Designing a minibinder against a MazZ domain protein

The surface covered by this binder is a mostly helical patch near the target's amino terminus, together with a short stretch from farther along the chain. It is rich in arginine and also presents a lysine, a leucine and some acidic side chains. The target is a dATP/dGTP diphosphohydrolase MazZ domain-containing protein from Pseudomonadota, possibly a single domain of it, and the binder is an 87-residue helical miniprotein. All structures and outcomes described here came from computation, and none from measurement.

Target sequence: MFRLDLHLERQRRLSKRTFGPGSRAAGVIDHIRKELRELEEAPGDLAEWIDVVVLALDGAWRTGATPAQIIDALLAKQAKNEARSWPDWRTVPSDKAIEHNRADEPIDDSHMKLRE

Starting binder sequence: SATEAFLRNAEDPEEARQALQILLGLLSQGRTDFRELSEEEQEIVMRFFSDDDNRDAFFAMEDETGDDELFELAIRVLEQVFERMAQ

This is the structural model for those sequences.
């Protein structure tokens, strides 16, 4: 059975030995930027998408997070997104990010209703 | 040493020592099959490694020692432990 926590131990070990210890934030971000350019040229290539996932996970453990903490953060992010309000995707241009509705904020900004 | 730090930082140092000794015993015998351990040894390993903090401490120790054989053994044993727990 696949376990993400054991995979992350393998990845961390390899990355630390190959690219060195430490946050390497600028280097990891630079590498992600290069990979995004390649992905734009081949968006149907699963391997290019997985390269981005691997790089993001490399950045994650370099924050000092353990595999368990990374998994907890992933689950928490999914739960948070499930609780958010999202626009109808059919109303957002297909080449733009779909972002959650900010209307989940306090209703102090609803005073415009009173101007009818 | 890294091993001494591992034992010192464990919530239950005796359990940590027992789990490590079991893994080192498997390593010295060239064995990777968790299921060939005695029932008592299996329980010690499962109990110890089911705790996230214990796994984190173990791999921090291993990372400092750089022992490739112990690392691969530990990964293989943990895969078997988690497979058993999922059943």
């Amino acid at each position: 059975m696949f376990r993400l926590d054991l995979h992350l131990e393998r990845q961390r070990r390899l990355s630390k030995r190959t690219f060195g210890p430490g946050s390497r934030a600028a280097g990891v971000i630079d590498h992600i930027r290069k990979e995004l350019r390649e992905l734009e040229e081949a968006p149907g290539d699963l391997a290019e998408w997985i390269d981005v996932v691997v790089l993001a996970l490399d950045g994650a453990w370099r924050t000092g997070a353990t595999p368990a903490q990374i998994i907890d953060a992933l689950l928490a992010k999914q739960a948070k997104n499930e609780a958010r309000s999202w626009p109808d995707w059919r109303t957002v241009p297909s080449d733009k990010a779909i972002e959650h509705n900010r209307a989940d904020e306090p209703i102090d900004d609803s005073h415009m209703k009173l101007r009818e | 040493s890294a091993t001494e730090a591992f034992l010192r930082n464990a919530e239950d140092p005796e359990e940590a020592r027992q789990a490590l000794q079991i893994l080192l015993g498997l390593l010295s015998q060239g064995r990777t099959d968790f299921r060939e351990l005695s029932e008592e040894e299996q329980e010690i390993v499962m109990r110890f490694f089911s705790d996230d903090d214990n796994r984190d401490a173990f791999f921090a120790m291993e990372d400092e020692t750089g022992d490739d054989e112990l690392f691969e053994l530990a990964i293989r044993v943990l895969e078997q432990v988690f497979e058993r727990m999922a059943q």

The starting binder met the target through its fourth and fifth helices. Binder residues Ile75, Leu78 and Phe82 gathered around target Leu6, while Phe59 and Phe71 lay against charged side chains of the same target helix. The binder's Glu62, Asp63, Asp68 and Glu72 formed salt bridges with the target's basic patch of Arg10, Arg12, Arg13, Lys16 and Arg17. Each variant was made from the running best, initially this design, and compared with it.

1. Carrying Ala60→Lys, the modelled complex appeared about as stable as the running best. Position 60 lies in the binder's fourth helix, but neither alanine nor lysine kept in contact with the target. Elsewhere, binder Asp56 no longer sat close to the like-charged target Glu9, which brought no evident benefit. The change was not kept.

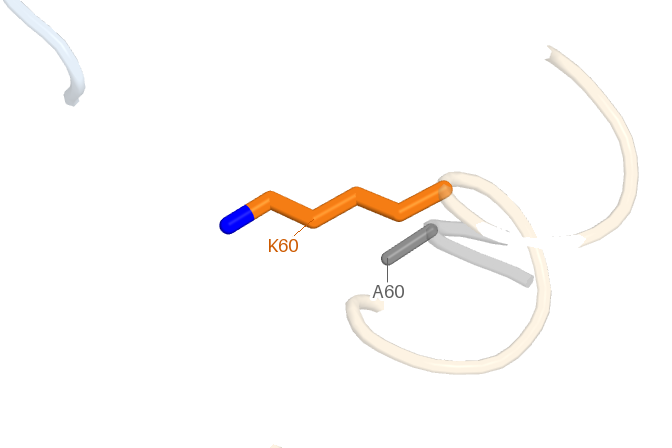
Ala60→Lys, with the old side chain in gray and the new in orange; target residues, blue in close-ups, are too distant to be drawn here. Here and below, any dashes link polar atoms that lie close in one sampled model; the discussion ignores those that don't recur across predictions.

2. The combination Arg55→Glu + Asp56→Asn + Asp67→Glu + Phe71→Trp was predicted to be strongly affinity-reducing. In the running best, binder Arg55 lay near target Arg3, Asp56 near target Glu9 and Thr66, and loop residue Asp67 just within reach of target Arg13. Binder Phe71 rested on target Glu9, Arg10 and Arg13. The variant could not be placed reliably on the target, so its contacts are unknown. The larger tryptophan may have crowded a close-fitting site, but no single change can be blamed, and all were dropped.

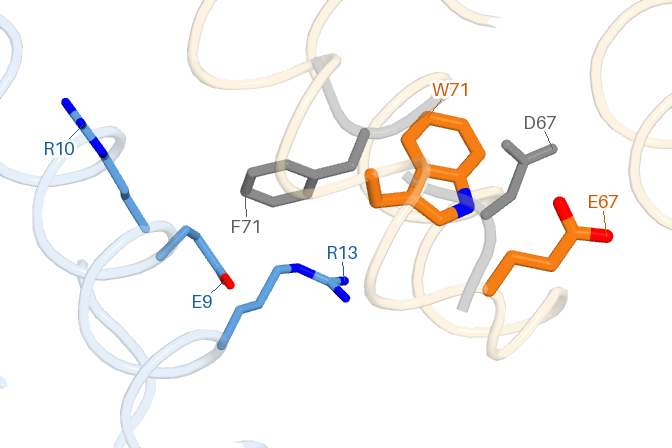
Phe71→Trp and Asp67→Glu, shown with target Glu9, Arg10 and Arg13.

3. The binder with Leu78→Phe was expected to bind more avidly than the running best. Both side chains at this fifth-helix position packed against target Leu6. In the variant, binder Phe59 also reached Leu6, although binder Asp52 came close to the like-charged target Asp5. The broader aromatic side chain plausibly filled out the nonpolar enclosure around the leucine, shielding it better from water. Phe78 was carried forward.

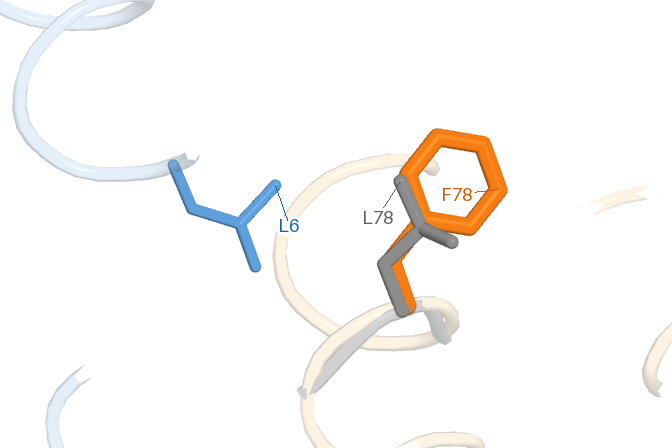
Leu78→Phe beside target Leu6.

4. Within the binder's fourth helix, Asp56→His increased the predicted affinity. Aspartate had touched target Thr66 while holding its negative charge near target Glu9. Histidine formed a hydrogen bond with Glu9 and lay against it and against target Arg12, Thr66 and Pro67. Elsewhere, the backbone of binder Asp67 gained a hydrogen bond to target Arg13, and binder Glu83 lost its bond to the backbone of target Met1. The gain probably came from exchanging a repulsive charge for a ring that can both donate a hydrogen bond and cover surface. His56 joined the running best.

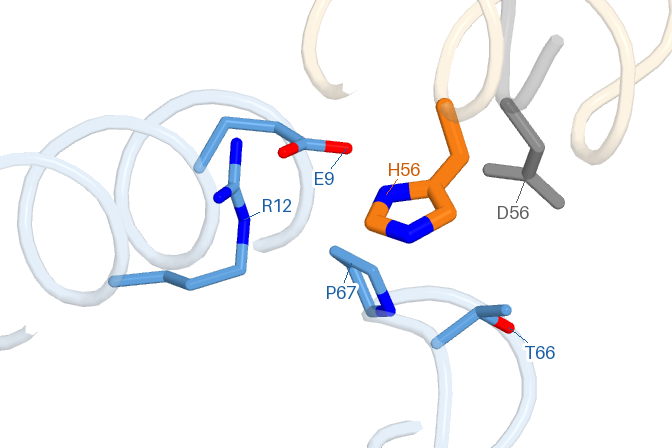
Asp56→His among target Glu9, Arg12, Thr66 and Pro67.

5. With Gln21→Arg, predicted binding was essentially untouched. This position belongs to the binder's second helix, outside the contact face, and neither side chain engaged the target in a lasting way. The added charge was presumably too remote to matter, and Gln21 stayed.

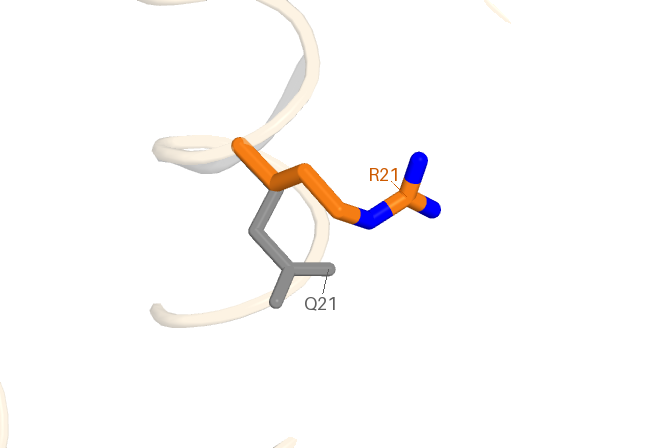
Gln21→Arg, with no target residue near enough to be drawn.

6. The computed consequence of Ala57→Ser for complex formation was no appreciable difference. Although it directly follows His56 in the binder, position 57 had no persistent target contact with or without the hydroxyl group. Being next to an interface residue in sequence does not ensure a share in the interface. The running best was retained.

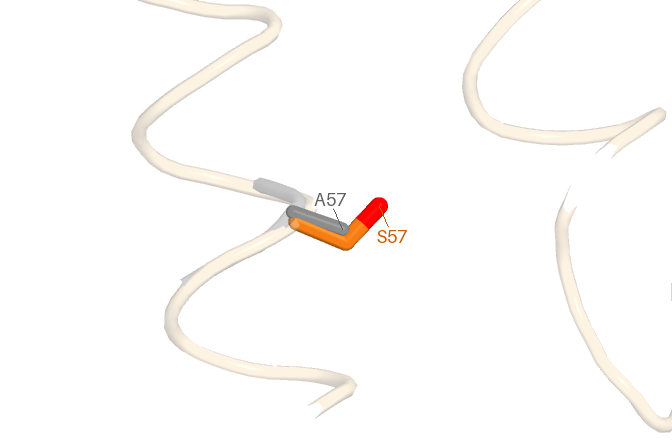
Ala57→Ser, with no target residue within drawing distance.

7. Carrying Glu72→Asp, the modelled complex appeared far less stable than the running best. Glu72, in the binder's fifth helix, had formed a salt bridge with target Arg10, and the variant yielded no trustworthy bound arrangement. Aspartate keeps the charge but is shorter by a methylene group, so it may have fallen short of the arginine. That alone need not explain so large a loss. The change was rejected.

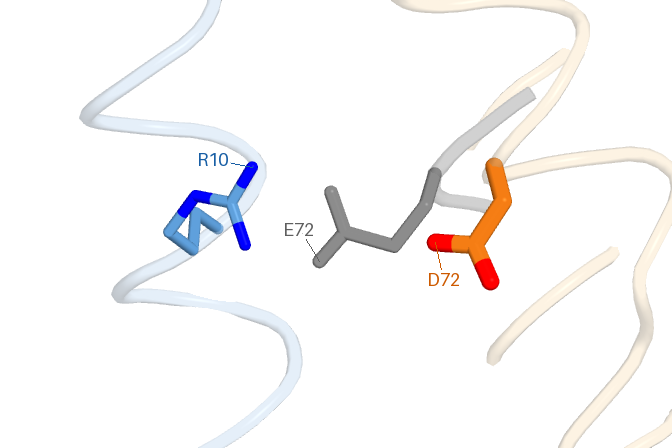
Glu72→Asp laid onto the earlier design's pose, with target Arg10.

8. Glu83→Ser was predicted to be roughly affinity-neutral. In the running best, this glutamate near the end of the binder's fifth helix only grazed target Met1, and serine made no lasting contact. So marginal an interaction apparently contributed little. Glu83 remained in place.

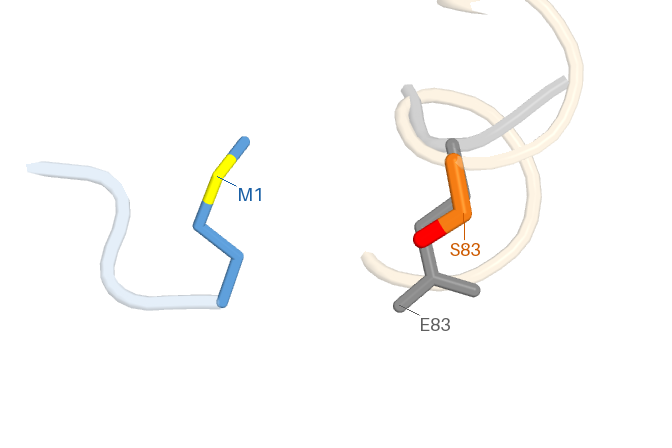
Glu83→Ser near target Met1.

9. The binder with Phe71→His was expected to bind much less avidly than the running best. From the fifth helix, phenylalanine had lain across target Arg10 and Arg13, whereas histidine kept only the contact with Arg13. Arginine offers a hydrocarbon stem and a flat charged group, both good partners for a phenyl ring. The smaller, more polar imidazole probably covered this surface less well, and Phe71 was kept.

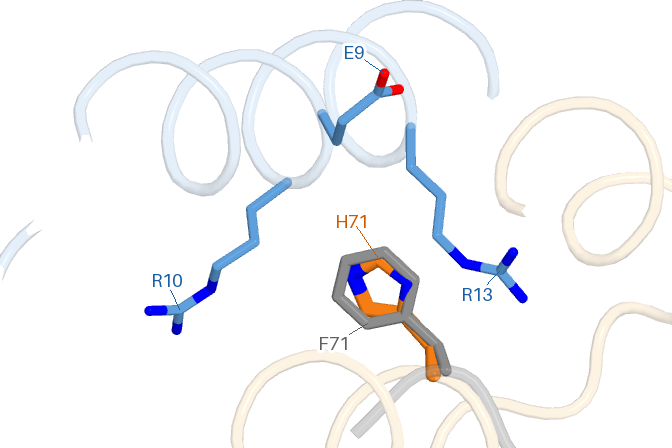
Phe71→His with target Glu9, Arg10 and Arg13.

10. The Glu72→Ala change decreased the binder's computed affinity. Alanine lost the salt bridge to target Arg10 and found no other partner. Binder Ile75 now packed against Arg10, evidently without making up the difference. This suggests that the charge pair was useful in this design, though the contacts do not explain why alanine cost less than aspartate had. The change was discarded.

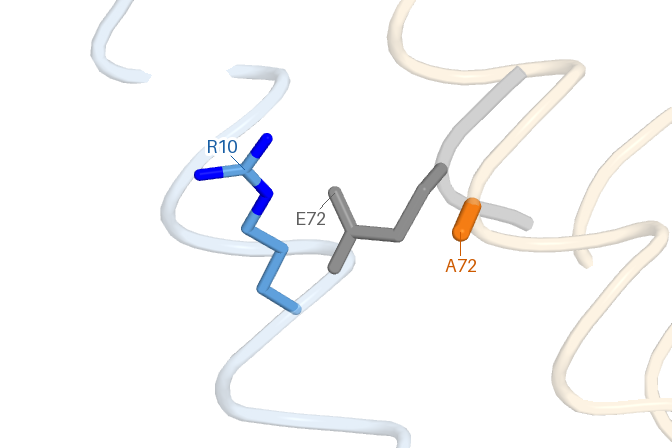
Glu72→Ala beside target Arg10.

11. With Phe59→Ile + Asp63→Gln + Asp68→Gln + Ile75→Phe, predicted binding was severely compromised. Binder Phe59 had rested on target Leu6 and Glu9, and binder Ile75 on Leu6. Binder Asp63 had paired with target Arg12 and Lys16, and binder Asp68 with target Arg13 and Arg17. No dependable model of the new complex emerged. The changes both removed charges facing the basic patch and reshaped the packing around Leu6, and either effect could have been responsible. None was carried forward.

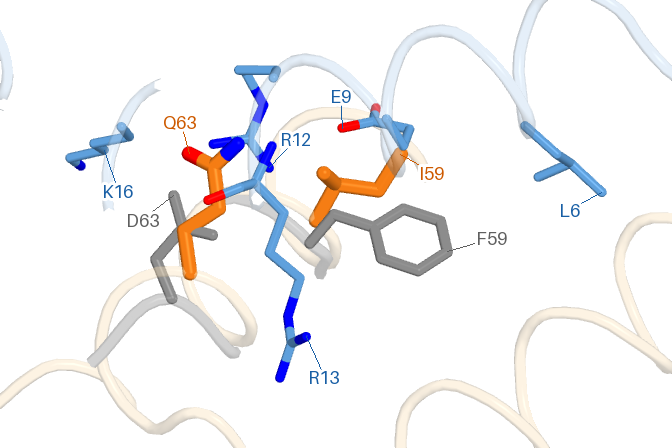
Asp63→Gln and Phe59→Ile laid onto the earlier design's pose, with target Leu6, Glu9, Arg12, Arg13 and Lys16.

12. For Glu62→Arg, the predicted consequence for complex formation was a large loss. This fourth-helix glutamate had lain against target Arg13 and formed a salt bridge with it. The variant's position on the target was too uncertain to give contacts. A likely cause is that the reversal put a long, positive side chain in front of an already positive surface. The running best was unchanged.

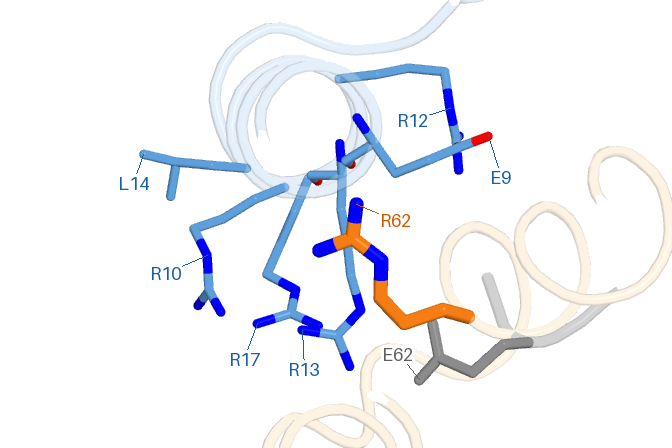
Glu62→Arg laid onto the earlier design's pose, with target Glu9, Arg10, Arg12, Arg13, Leu14 and Arg17.

13. Carrying Phe59→Tyr, the modelled complex appeared much less stable than the running best. The phenyl ring, on the binder's fourth helix, had packed against target Leu6 and Glu9, and with tyrosine no convincing placement was found. Tyrosine adds only a hydroxyl group, so the site may have lacked either the room or a hydrogen-bonding partner for it. The change was dropped.

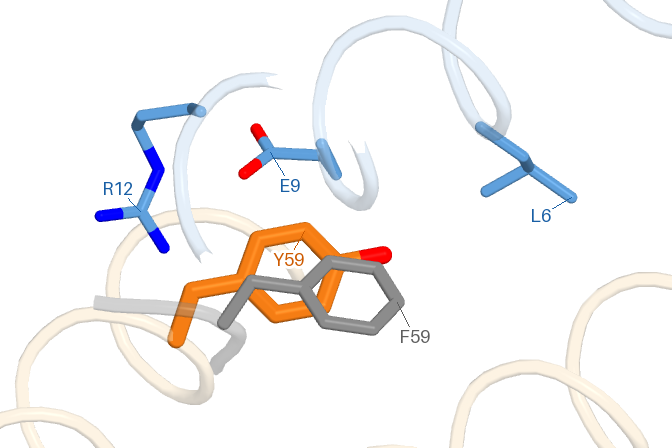
Phe59→Tyr with target Leu6, Glu9 and Arg12.

14. Phe59→His was computed to be strongly affinity-reducing. Again the complex could not be modelled with confidence, leaving the fate of the contacts with target Leu6 and Glu9 unknown. Histidine is smaller than phenylalanine and tyrosine is larger, but both are more polar. Together the two variants suggest a preference for a nonpolar side chain here, and Phe59 stayed.

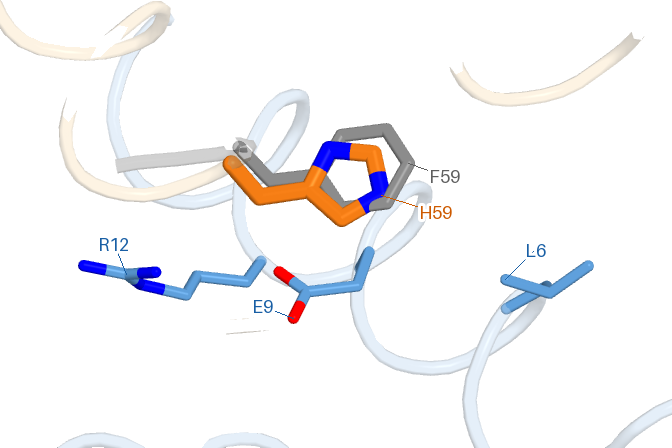
Phe59→His with target Leu6, Glu9 and Arg12.

15. The binder with Ala57→Ser + Glu62→Leu + Gly66→Ala + Leu70→Lys was expected to bind more avidly than the running best. Binder position 62 gave up its salt bridge and packing with target Arg13 and instead hydrogen-bonded to that arginine through its backbone. In the binder's loop, Gly66 had only brushed target Arg13 and Arg17, whereas Ala66 also offered a backbone hydrogen bond to Arg13. Positions 57 and 70 had no lasting target contact before or after. Binder Phe71 gained packing against target Glu9, and binder Ile75 against target Arg10. The turn between the helices may have settled more closely around Arg13, perhaps because alanine is less flexible than glycine. No single change can be credited, although Ala57→Ser alone had made little difference. All four were carried forward.

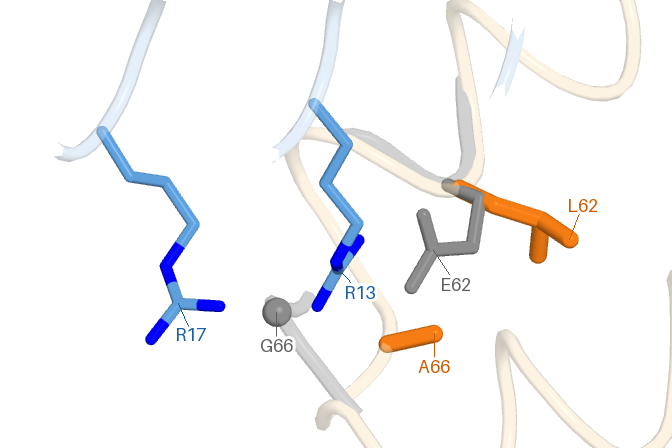
Gly66→Ala and Glu62→Leu, shown with target Arg13 and Arg17.

16. Within this new running best, Glu72→Asp did not appreciably alter the predicted affinity. The salt bridge to target Arg10 disappeared, and aspartate held no other target contact. The same change had been very costly in variant 7, so its effect depended on the rest of the binder. The added packing against Arg10 and the backbone bonds to target Arg13 may have made the interface less reliant on this bridge. With nothing gained, Glu72 was retained.

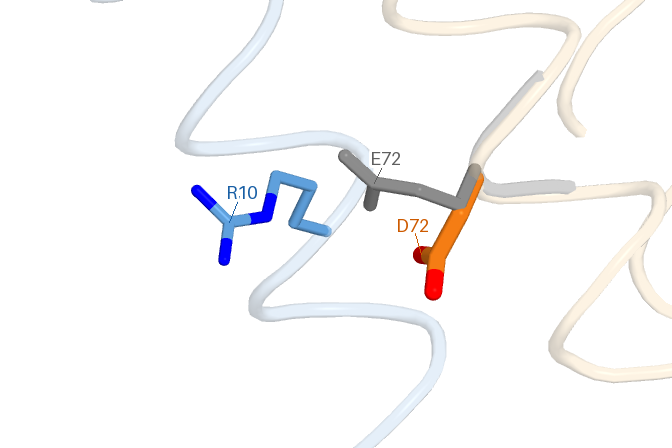
Glu72→Asp beside target Arg10.

The best design overall was variant 15, which was predicted to bind far better than the start and had a confidently modelled interface. It differed from the starting binder by Asp56→His + Ala57→Ser + Glu62→Leu + Gly66→Ala + Leu70→Lys + Leu78→Phe.

Final binder sequence: SATEAFLRNAEDPEEARQALQILLGLLSQGRTDFRELSEEEQEIVMRFFSDDDNRHSFFAMLDETADDEKFELAIRVFEQVFERMAQ

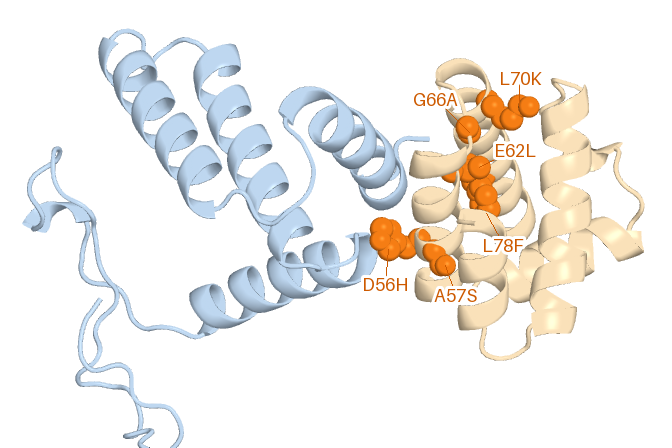
The whole final complex, with the target in pale blue, the binder in pale orange and the side chains that differ from the start as orange spheres.

Against this target, the predictions favored a nonpolar cluster around target Leu6, supplied by binder Phe59, Ile75, Phe78 and Phe82, with phenylalanine preferred to leucine at 78. They also favored phenylalanine at binder position 71, lying across target Arg10 and Arg13, and histidine over aspartate at 56, where it could hydrogen-bond to target Glu9. In the best design, binder Asp63, Glu64, Asp68 and Glu72 paired with target Arg12, Lys16, Arg13 and Arg10, respectively, while the binder backbone at 62, 66 and 67 held Arg13. Not every salt bridge was indispensable: the one at 62 was given up within a favorable group of changes, and glutamate at 72 was the safest choice although the best design tolerated aspartate. The predictions argued against more polar rings at 59, histidine at 71 and a positive side chain at 62, and they showed little to gain from the single changes tried outside the contact face or at its edge.